Target, acetoin utilization protein AcuB from Gallaecimonas (possibly one domain of it): MKVAQAMTTRVVHVYMDTALKEIGDIFAQRPFFHLPVLDEDNRFAGFVSLVDYQANTTPFLNTPAERNVDRELLKKPAHQVMTRQVPTLMPEQDLVSAAKLLLENHYSCLPVVDGDGQLLGVLSWKDVMRIGIAQAERLPADSFL

Starting binder, a 63-residue minibinder: METEEEKRERLRRKIRKLIEVLKAFEEFEEAMRRGEFDREEEERTWKELAEALEIIVKILKKQ

Co-folded model of the target and the binder:
Amino acid sequence: MKVAQAMTTRVVHVYMDTALKEIGDIFAQRPFFHLPVLDEDNRFAGFVSLVDYQANTTPFLNTPAERNVDRELLKKPAHQVMTRQVPTLMPEQDLVSAAKLLLENHYSCLPVVDGDGQLLGVLSWKDVMRIGIAQAERLPADSFL
Amino acid sequence: METEEEKRERLRRKIRKLIEVLKAFEEFEEAMRRGEFDREEEERTWKELAEALEIIVKILKKQ
């Protein structure tokens, strides 16, 4: 089974200079946990996870304790907060290998790119869970454990 | 010795558990998106996810 059979295509992405304010708006409106970040040539440059976003903002935003420096955090561009060193996957790569990368390195999502580094999609643990559950229904009764 | 039907039912229960973990994580993600953050629930949910993914990797290997 190949990564292309499980991956999510047509993913929402942002660019390296996209401000955290816009990224926060996307997270608030969409059921995404990770946003791919692309460079100006549409090559994969990194991810901003919801966790990355939360770690680079403060709980004081939109509260009486908010300071000017708290609002300035939302002006940061994606490239200042993104995770850069993320393994990339190829669409023809073996799905078991990709699932092991997610599990062993605690990635919830990995990018799927072509030979030029252009983003084709993402593989999330949800994608792996869904295809794994579907596959389990096809197993012999004693093969699972 | 388990019968074939008993083995099949045990497999079905394991599949239901995996589906429940997937659903729980989707609900957790929705709650986080709304700003309803709970660290104890987050930690529990990630732990269940890791256990479920170990099972899924074993399932995918049986190709």
């Amino acid at each position: 089974m190949k990564v292309a059979q499980a991956m999510t295509t047509r993913v929402v992405h942002v660019y390296m200079d996209t401000a955290l304010k816009e990224i926060g708006d996307i997270f608030a409106q969409r059921p995404f946990f990770h946003l791919p970040v692309l460079d100006e040539d549409n090559r994969f440059a990194g991810f901003v996870s919801l966790v990355d976003y939360q770690a680079n903002t403060t709980p004081f935003l939109n509260t009486p304790a908010e300071r000017n420096v708290d609002r300035e955090l939302l002006k940061k561009p994606a490239h200042q907060v993104m995770t850069r060193q993320v393994p990339t996957l190829m669409p023809e790569q073996d799905l078991v290998s990709a699932a092991k990368l997610l599990l062993e390195n605690h990635y919830s999502c990995l990018p799927v790119v072509d030979g030029d580094g252009q983003l084709l999609g993402v593989l999330s643990w949800k994608d792996v869970m869904r295809i794994g559950i579907a596959q389990a229904e096809r197993l012999p009764a004693d093969s699972f454990l | 010795m388990e019968t074939e039907e008993e083995k099949r039912e045990r497999l079905r229960r394991k599949i239901r558990k995996l589906i429940e973990v997937l659903k729980a994580f989707e609900e957790f993600e929705e709650a986080m998106r709304r700003g309803e953050f709970d660290r104890e629930e987050e930690e529990r949910t990630w732990k269940e996810l890791a256990e479920a993914l170990e099972i899924i990797v074993k399932i995918l290997k049986k190709q």

The binder's two helices lay along the target helix running from W125 to E137, which offered a greasy surface flanked by the charged K126 and R130. Binder helix 1 also reached the target's tail, L139 to L145, while helix 2 met the target's V96, A99, K100 and L103. All structures and outcomes here are computer predictions, with binding judged by a model's score for the interface. Each round mutated the incumbent, the best design so far, and was compared with it.

## Round 1: I56->A

The binder's I56, in helix 2, rested against the target's V128, M129 and G132. Trimming it was predicted to diminish binding. Alanine still met V128 and M129 but fell short of G132. Glycine leaves a hollow on a helix surface, and isoleucine probably filled it better.

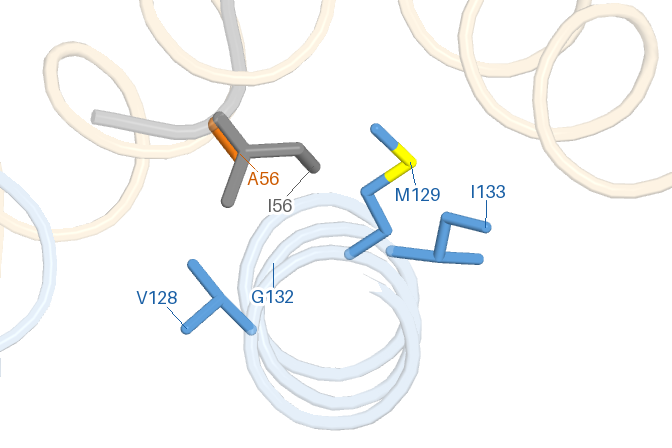
I56->A beside the target's V128, M129, G132 and I133, with the old side chain gray, the new one orange and target residues blue. Dashes in these pictures mark polar contacts in a single prediction; the discussion ignores those that don't recur across predictions.

## Round 2: I15->R + E26->P

In binder helix 1, I15 touched the target's A136 and E137, and E26 formed a salt bridge with the target's R130. Predicted affinity was far lower, and the model could not place the binder with confidence. Proline may have disrupted the helix while removing the bridge, or arginine may have suited a packing position poorly. Neither was tested alone.

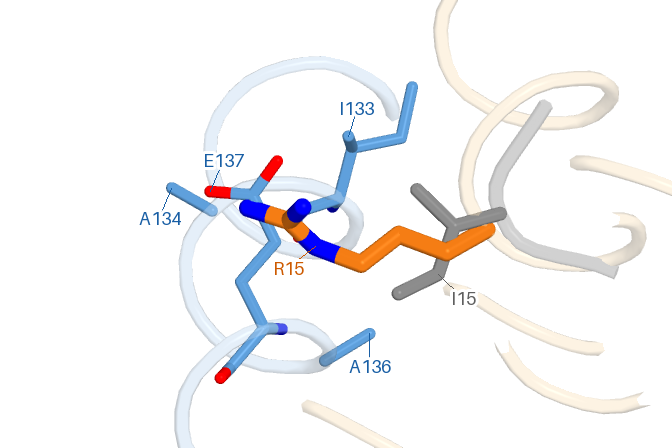
I15->R, with the variant overlaid on the earlier pose, near the target's I133, A134, A136 and E137.

## Round 3: L11->Q + I56->A

The binder's L11 only grazed the target's A136 and L139 to A141, while I56 sat on V128, M129 and G132. The pair was predicted to be deleterious. Q11 hydrogen-bonded to the target backbone at A136 and L139 and touched F144, but A56 hardly reached the target. Since I56->A was already unfavorable alone, the most we can say is that glutamine did not rescue it.

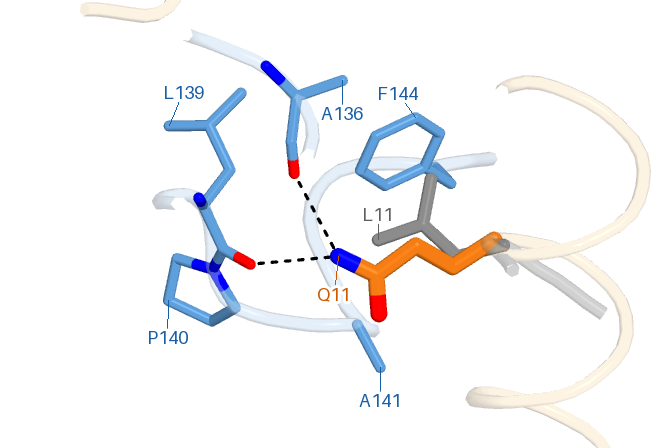
L11->Q among the target's A136, L139, P140, A141 and F144.

## Round 4: F25->Y

The binder's F25, in helix 1, leaned on the target's W125. Adding a hydroxyl was predicted to be neutral. Y25 lost that packing and only brushed the target's S108, while small shifts elsewhere may have evened things out.

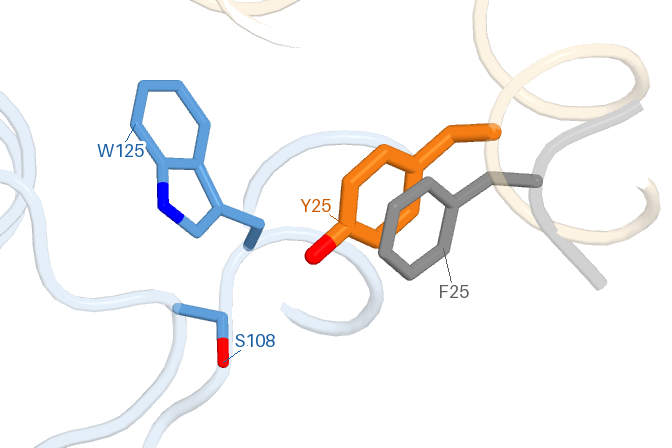
F25->Y near the target's S108 and W125.

## Round 5: K62->R

Near the end of binder helix 2, K62 lay against the target's L139 and F144. Predicted affinity hardly moved. Arginine touched the target's S143 instead and hydrogen-bonded to its backbone, apparently an even trade between two long, positive side chains.

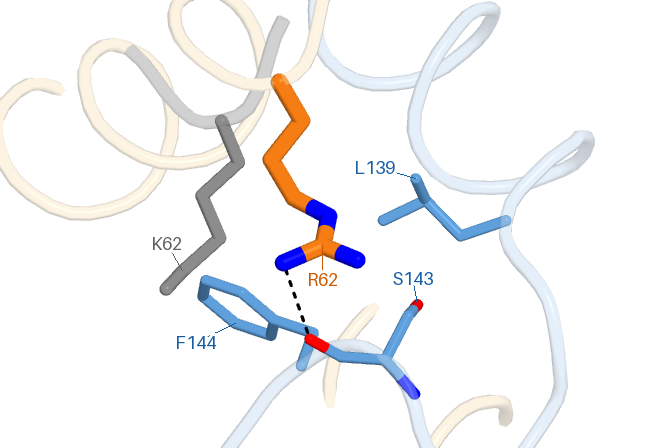
K62->R beside the target's L139, S143 and F144.

## Round 6: L11->F

The binder's L11 had only glancing contact with the target's A136 and the start of its tail. Phenylalanine scored about level with the incumbent. The ring settled against the target's L139, A141 and L145, but binder residues K7, I15 and E29 each lost a contact, which may have offset the gain.

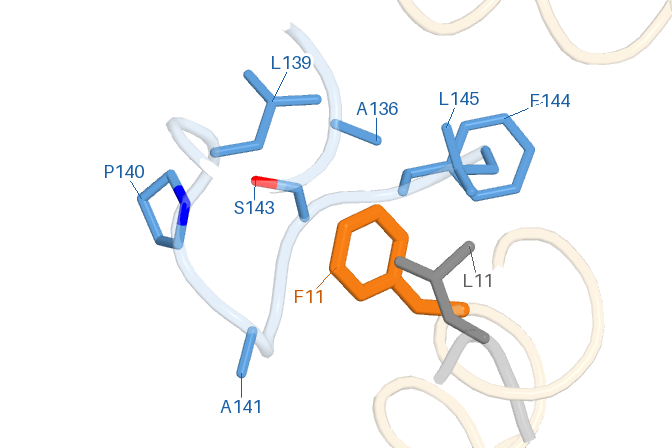
L11->F near the target's A136 and tail residues including L139, A141 and L145.

## Round 7: I59->E

The binder's I59, in helix 2, nestled against the target's Q135, A136 and L139. This mutation was predicted to diminish binding sharply. Glutamate made no stable contact with the target, and the binder's K62 lost hold of L139. A carboxylate is costly to take out of water, and this patch probably offered nothing in return.

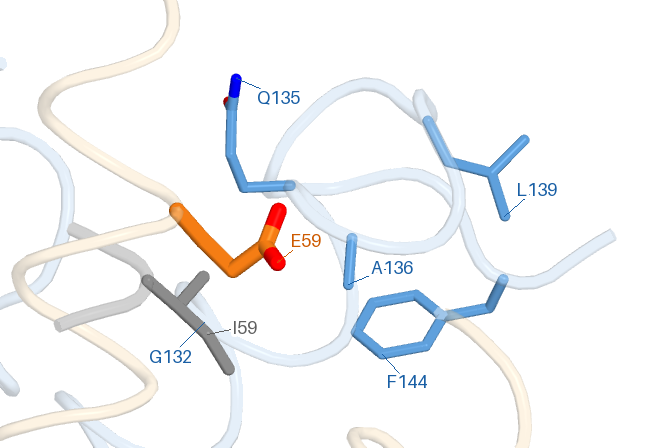
I59->E facing the target's G132, Q135, A136, L139 and F144.

## Round 8: L18->I

The binder's L18, in helix 1, pressed on the target's I133. Its isomer was inferior by the score. Isoleucine kept that contact, though several others toward the binder's N-terminus disappeared. Branching next to the backbone may have altered the fit, and isoleucine is also less suited to helices than leucine.

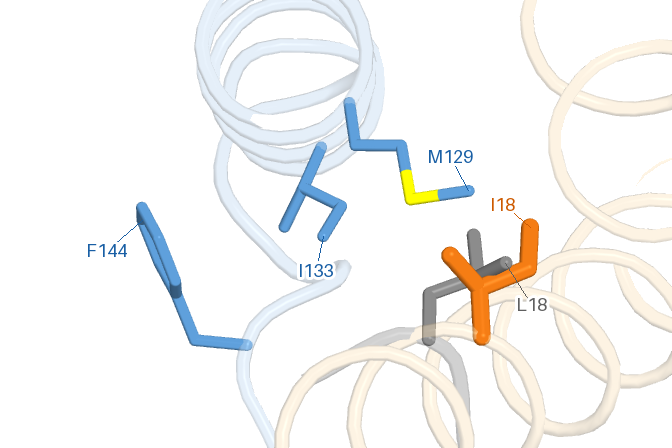
L18->I near the target's M129, I133 and F144.

## Round 9: L53->Y

In binder helix 2, L53 contacted the target's W125, V128 and M129. Tyrosine was predicted to boost binding, and this design became the incumbent. Y53 kept W125, gave up the other two, and spread across the target's V96, A99, K100 and L103, with a hydrogen bond to the backbone of V96. It likely suited the spot because its ring could span two target helices while its hydroxyl found a partner.

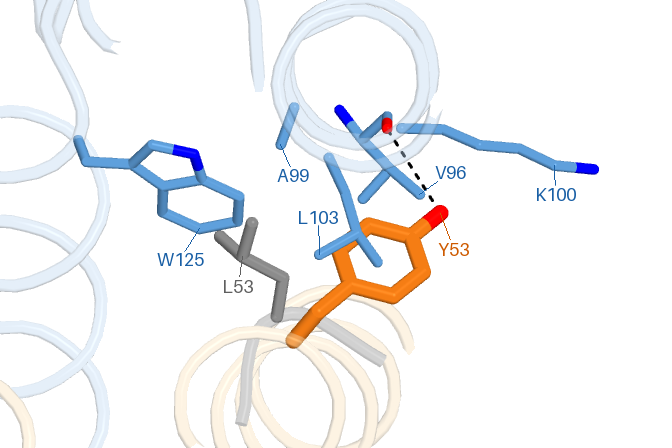
L53->Y, with the old binder overlaid on the new pose, among the target's V96, A99, K100, L103 and W125.

## Round 10: I59->D

In the new incumbent, the binder's I59 touched the target's Q135 and A136. With aspartate, predicted affinity was much lower. D59 scarcely reached A136, and the binder's Y53 lost its hydrogen bond. Both acids had now fared badly here, suggesting a need for nonpolar bulk, or at least an intolerance of negative charge.

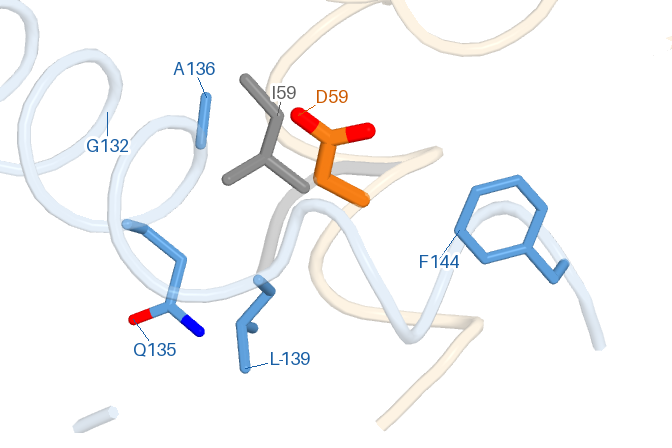
I59->D facing the target's G132, Q135, A136, L139 and F144.

## Round 11: K62->Q

The binder's K62 now contacted only the target's F144. Removing its charge was predicted to be neutral. Glutamine lay against both L139 and F144 of the target. With lysine, arginine and glutamine performing alike, this position seemed to accept long polar side chains, charged or not.

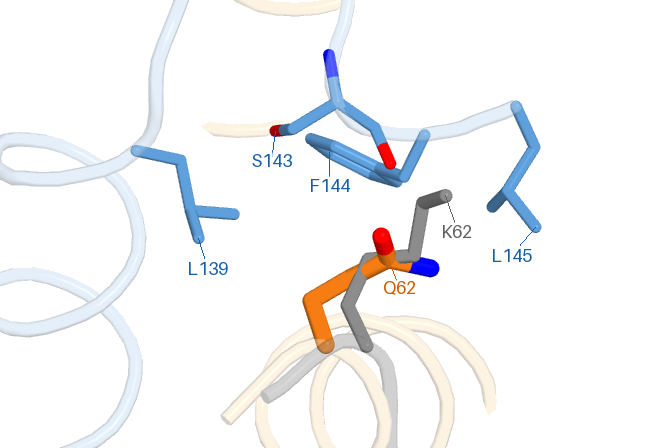
K62->Q beside the target's L139, S143, F144 and L145.

## Round 12: L18->E

The binder's L18 now bridged the target's M129 and I133. Glutamate was predicted to be strongly deleterious. It kept only faint contact with either, and the distant binder residue R33 lost several interactions. The likely cause was a charge placed against two hydrophobic side chains where leucine had fitted snugly.

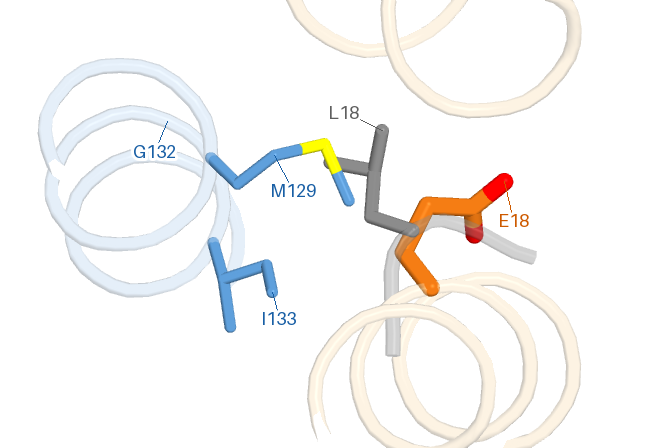
L18->E opposite the target's M129, G132 and I133.

## Round 13: K7->P + F25->Y

In binder helix 1, K7 touched the target's D142, and F25 lay on its W125 and K126. Together the mutations were predicted to be beneficial, and both joined Y53 in the incumbent. P7 met the target's D142 and F144, Y25 kept the contacts of F25, and the binder's L11 gained the target's A141. Proline is more easily tolerated near the start of a helix and may have helped seat the target's tail. F25->Y had been neutral alone, but that was before Y53 arrived, so the credit cannot be divided.

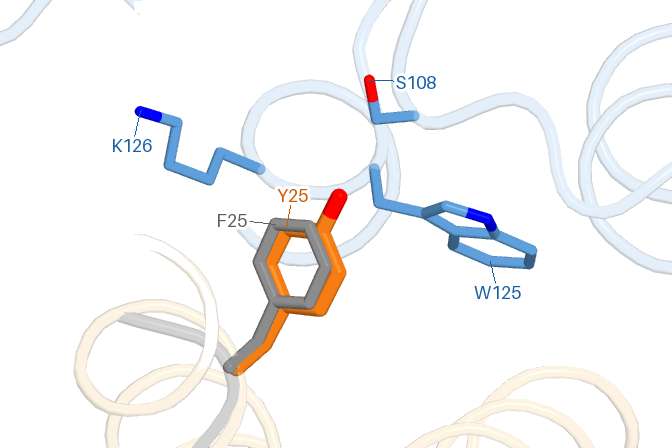
F25->Y beside the target's S108, W125 and K126.

## Round 14: L18->V + A50->I

The binder's L18 spanned the target's M129 and I133, and A50 in helix 2 touched the target's L103. The variant was far inferior by the score. V18 reached only I133, and I50 found no partner beyond L103. The shorter valine fits the pattern of other replacements for L18, although the bulkier residue at 50 could have contributed too.

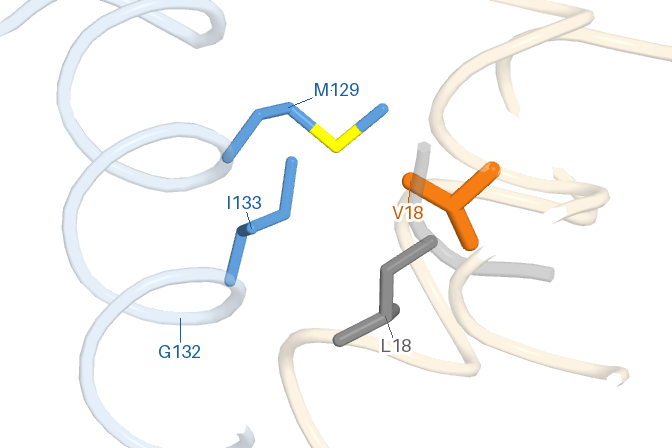
L18->V opposite the target's M129, G132 and I133.

## Round 15: L11->Q + V57->I

By now the binder's L11 sat against the target's L139, A141 and L145, while V57 in helix 2 just skimmed the target's V96. Predicted affinity was lower for the pair. Q11 again hydrogen-bonded to the target backbone at A136 and L139, and I57 reached the target's A99 and K100. These gains do not explain the result. Elsewhere the binder's L18 lost the target's M129, which may have mattered, but neither mutation can be singled out.

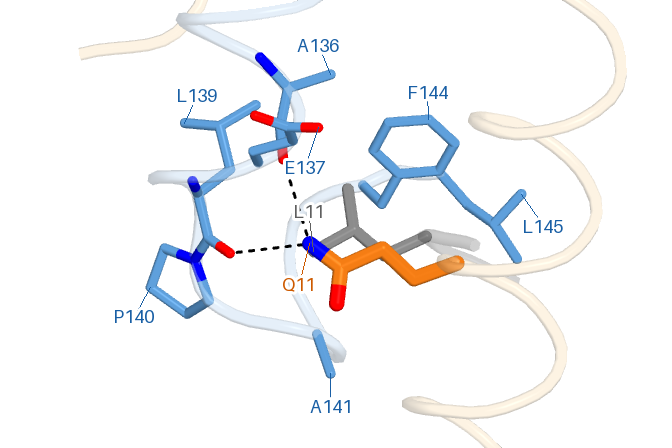
L11->Q among target residues including A136, L139, A141, F144 and L145.

## Round 16: Y25->P

The binder's Y25 covered the target's W125 and K126. Proline was predicted to diminish binding greatly. It retained only W125, and the binder's Y53 lost its hydrogen bond. Unlike position 7, this site lay deep within helix 1, where proline probably distorted the backbone as well as removing the aromatic ring.

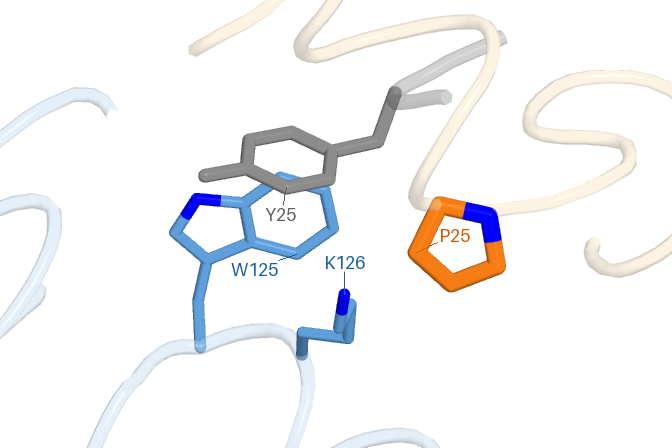
Y25->P, with the old binder overlaid on the new pose, beside the target's W125 and K126.

## What the target wants

The best design came from round 13 and carried K7->P + F25->Y + L53->Y. It had a confidently modelled interface and a predicted affinity far higher than the starting binder's.

Final binder: METEEEPRERLRRKIRKLIEVLKAYEEFEEAMRRGEFDREEEERTWKELAEAYEIIVKILKKQ

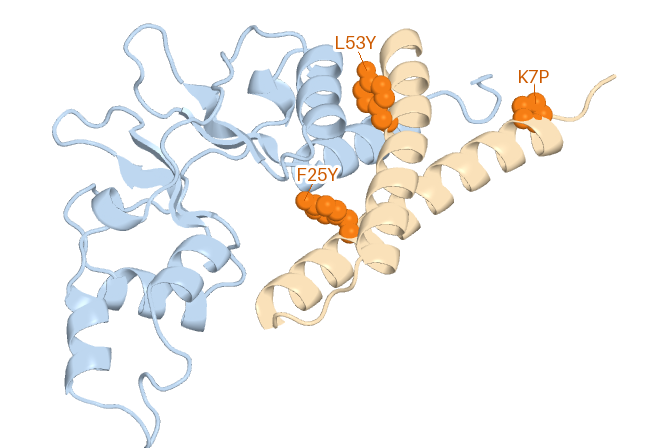
The final complex, with the target pale blue, the binder pale orange and the side chains that differ from the start as orange spheres.

The predictions favor a hydrophobic binder face along the target's W125 to A136. They call for leucine at binder position 18 against the target's M129 and I133, isoleucine at 56 over V128 and G132, and isoleucine at 59 against Q135 and A136. Tyrosine at binder position 53, reaching from the target's W125 to the backbone of V96, gave the only predicted gain traceable to one mutation.

Around that core, the predictions favor an aromatic ring at binder position 25, with the best design pairing tyrosine there with proline at 7. Binder position 11 accepted leucine or phenylalanine, and 62 accepted lysine, arginine or glutamine. The binder's E26 and E29 formed modelled salt bridges with the target's R130 and K126, though their value was never isolated.

The changes to avoid, by these predictions, are acids at binder positions 18 and 59, beta-branching at 18, shrinking 56 to alanine, and proline in the body of helix 1. New hydrogen bonds alone did not ensure better predicted binding, so the hydrophobic fit is the first thing to preserve.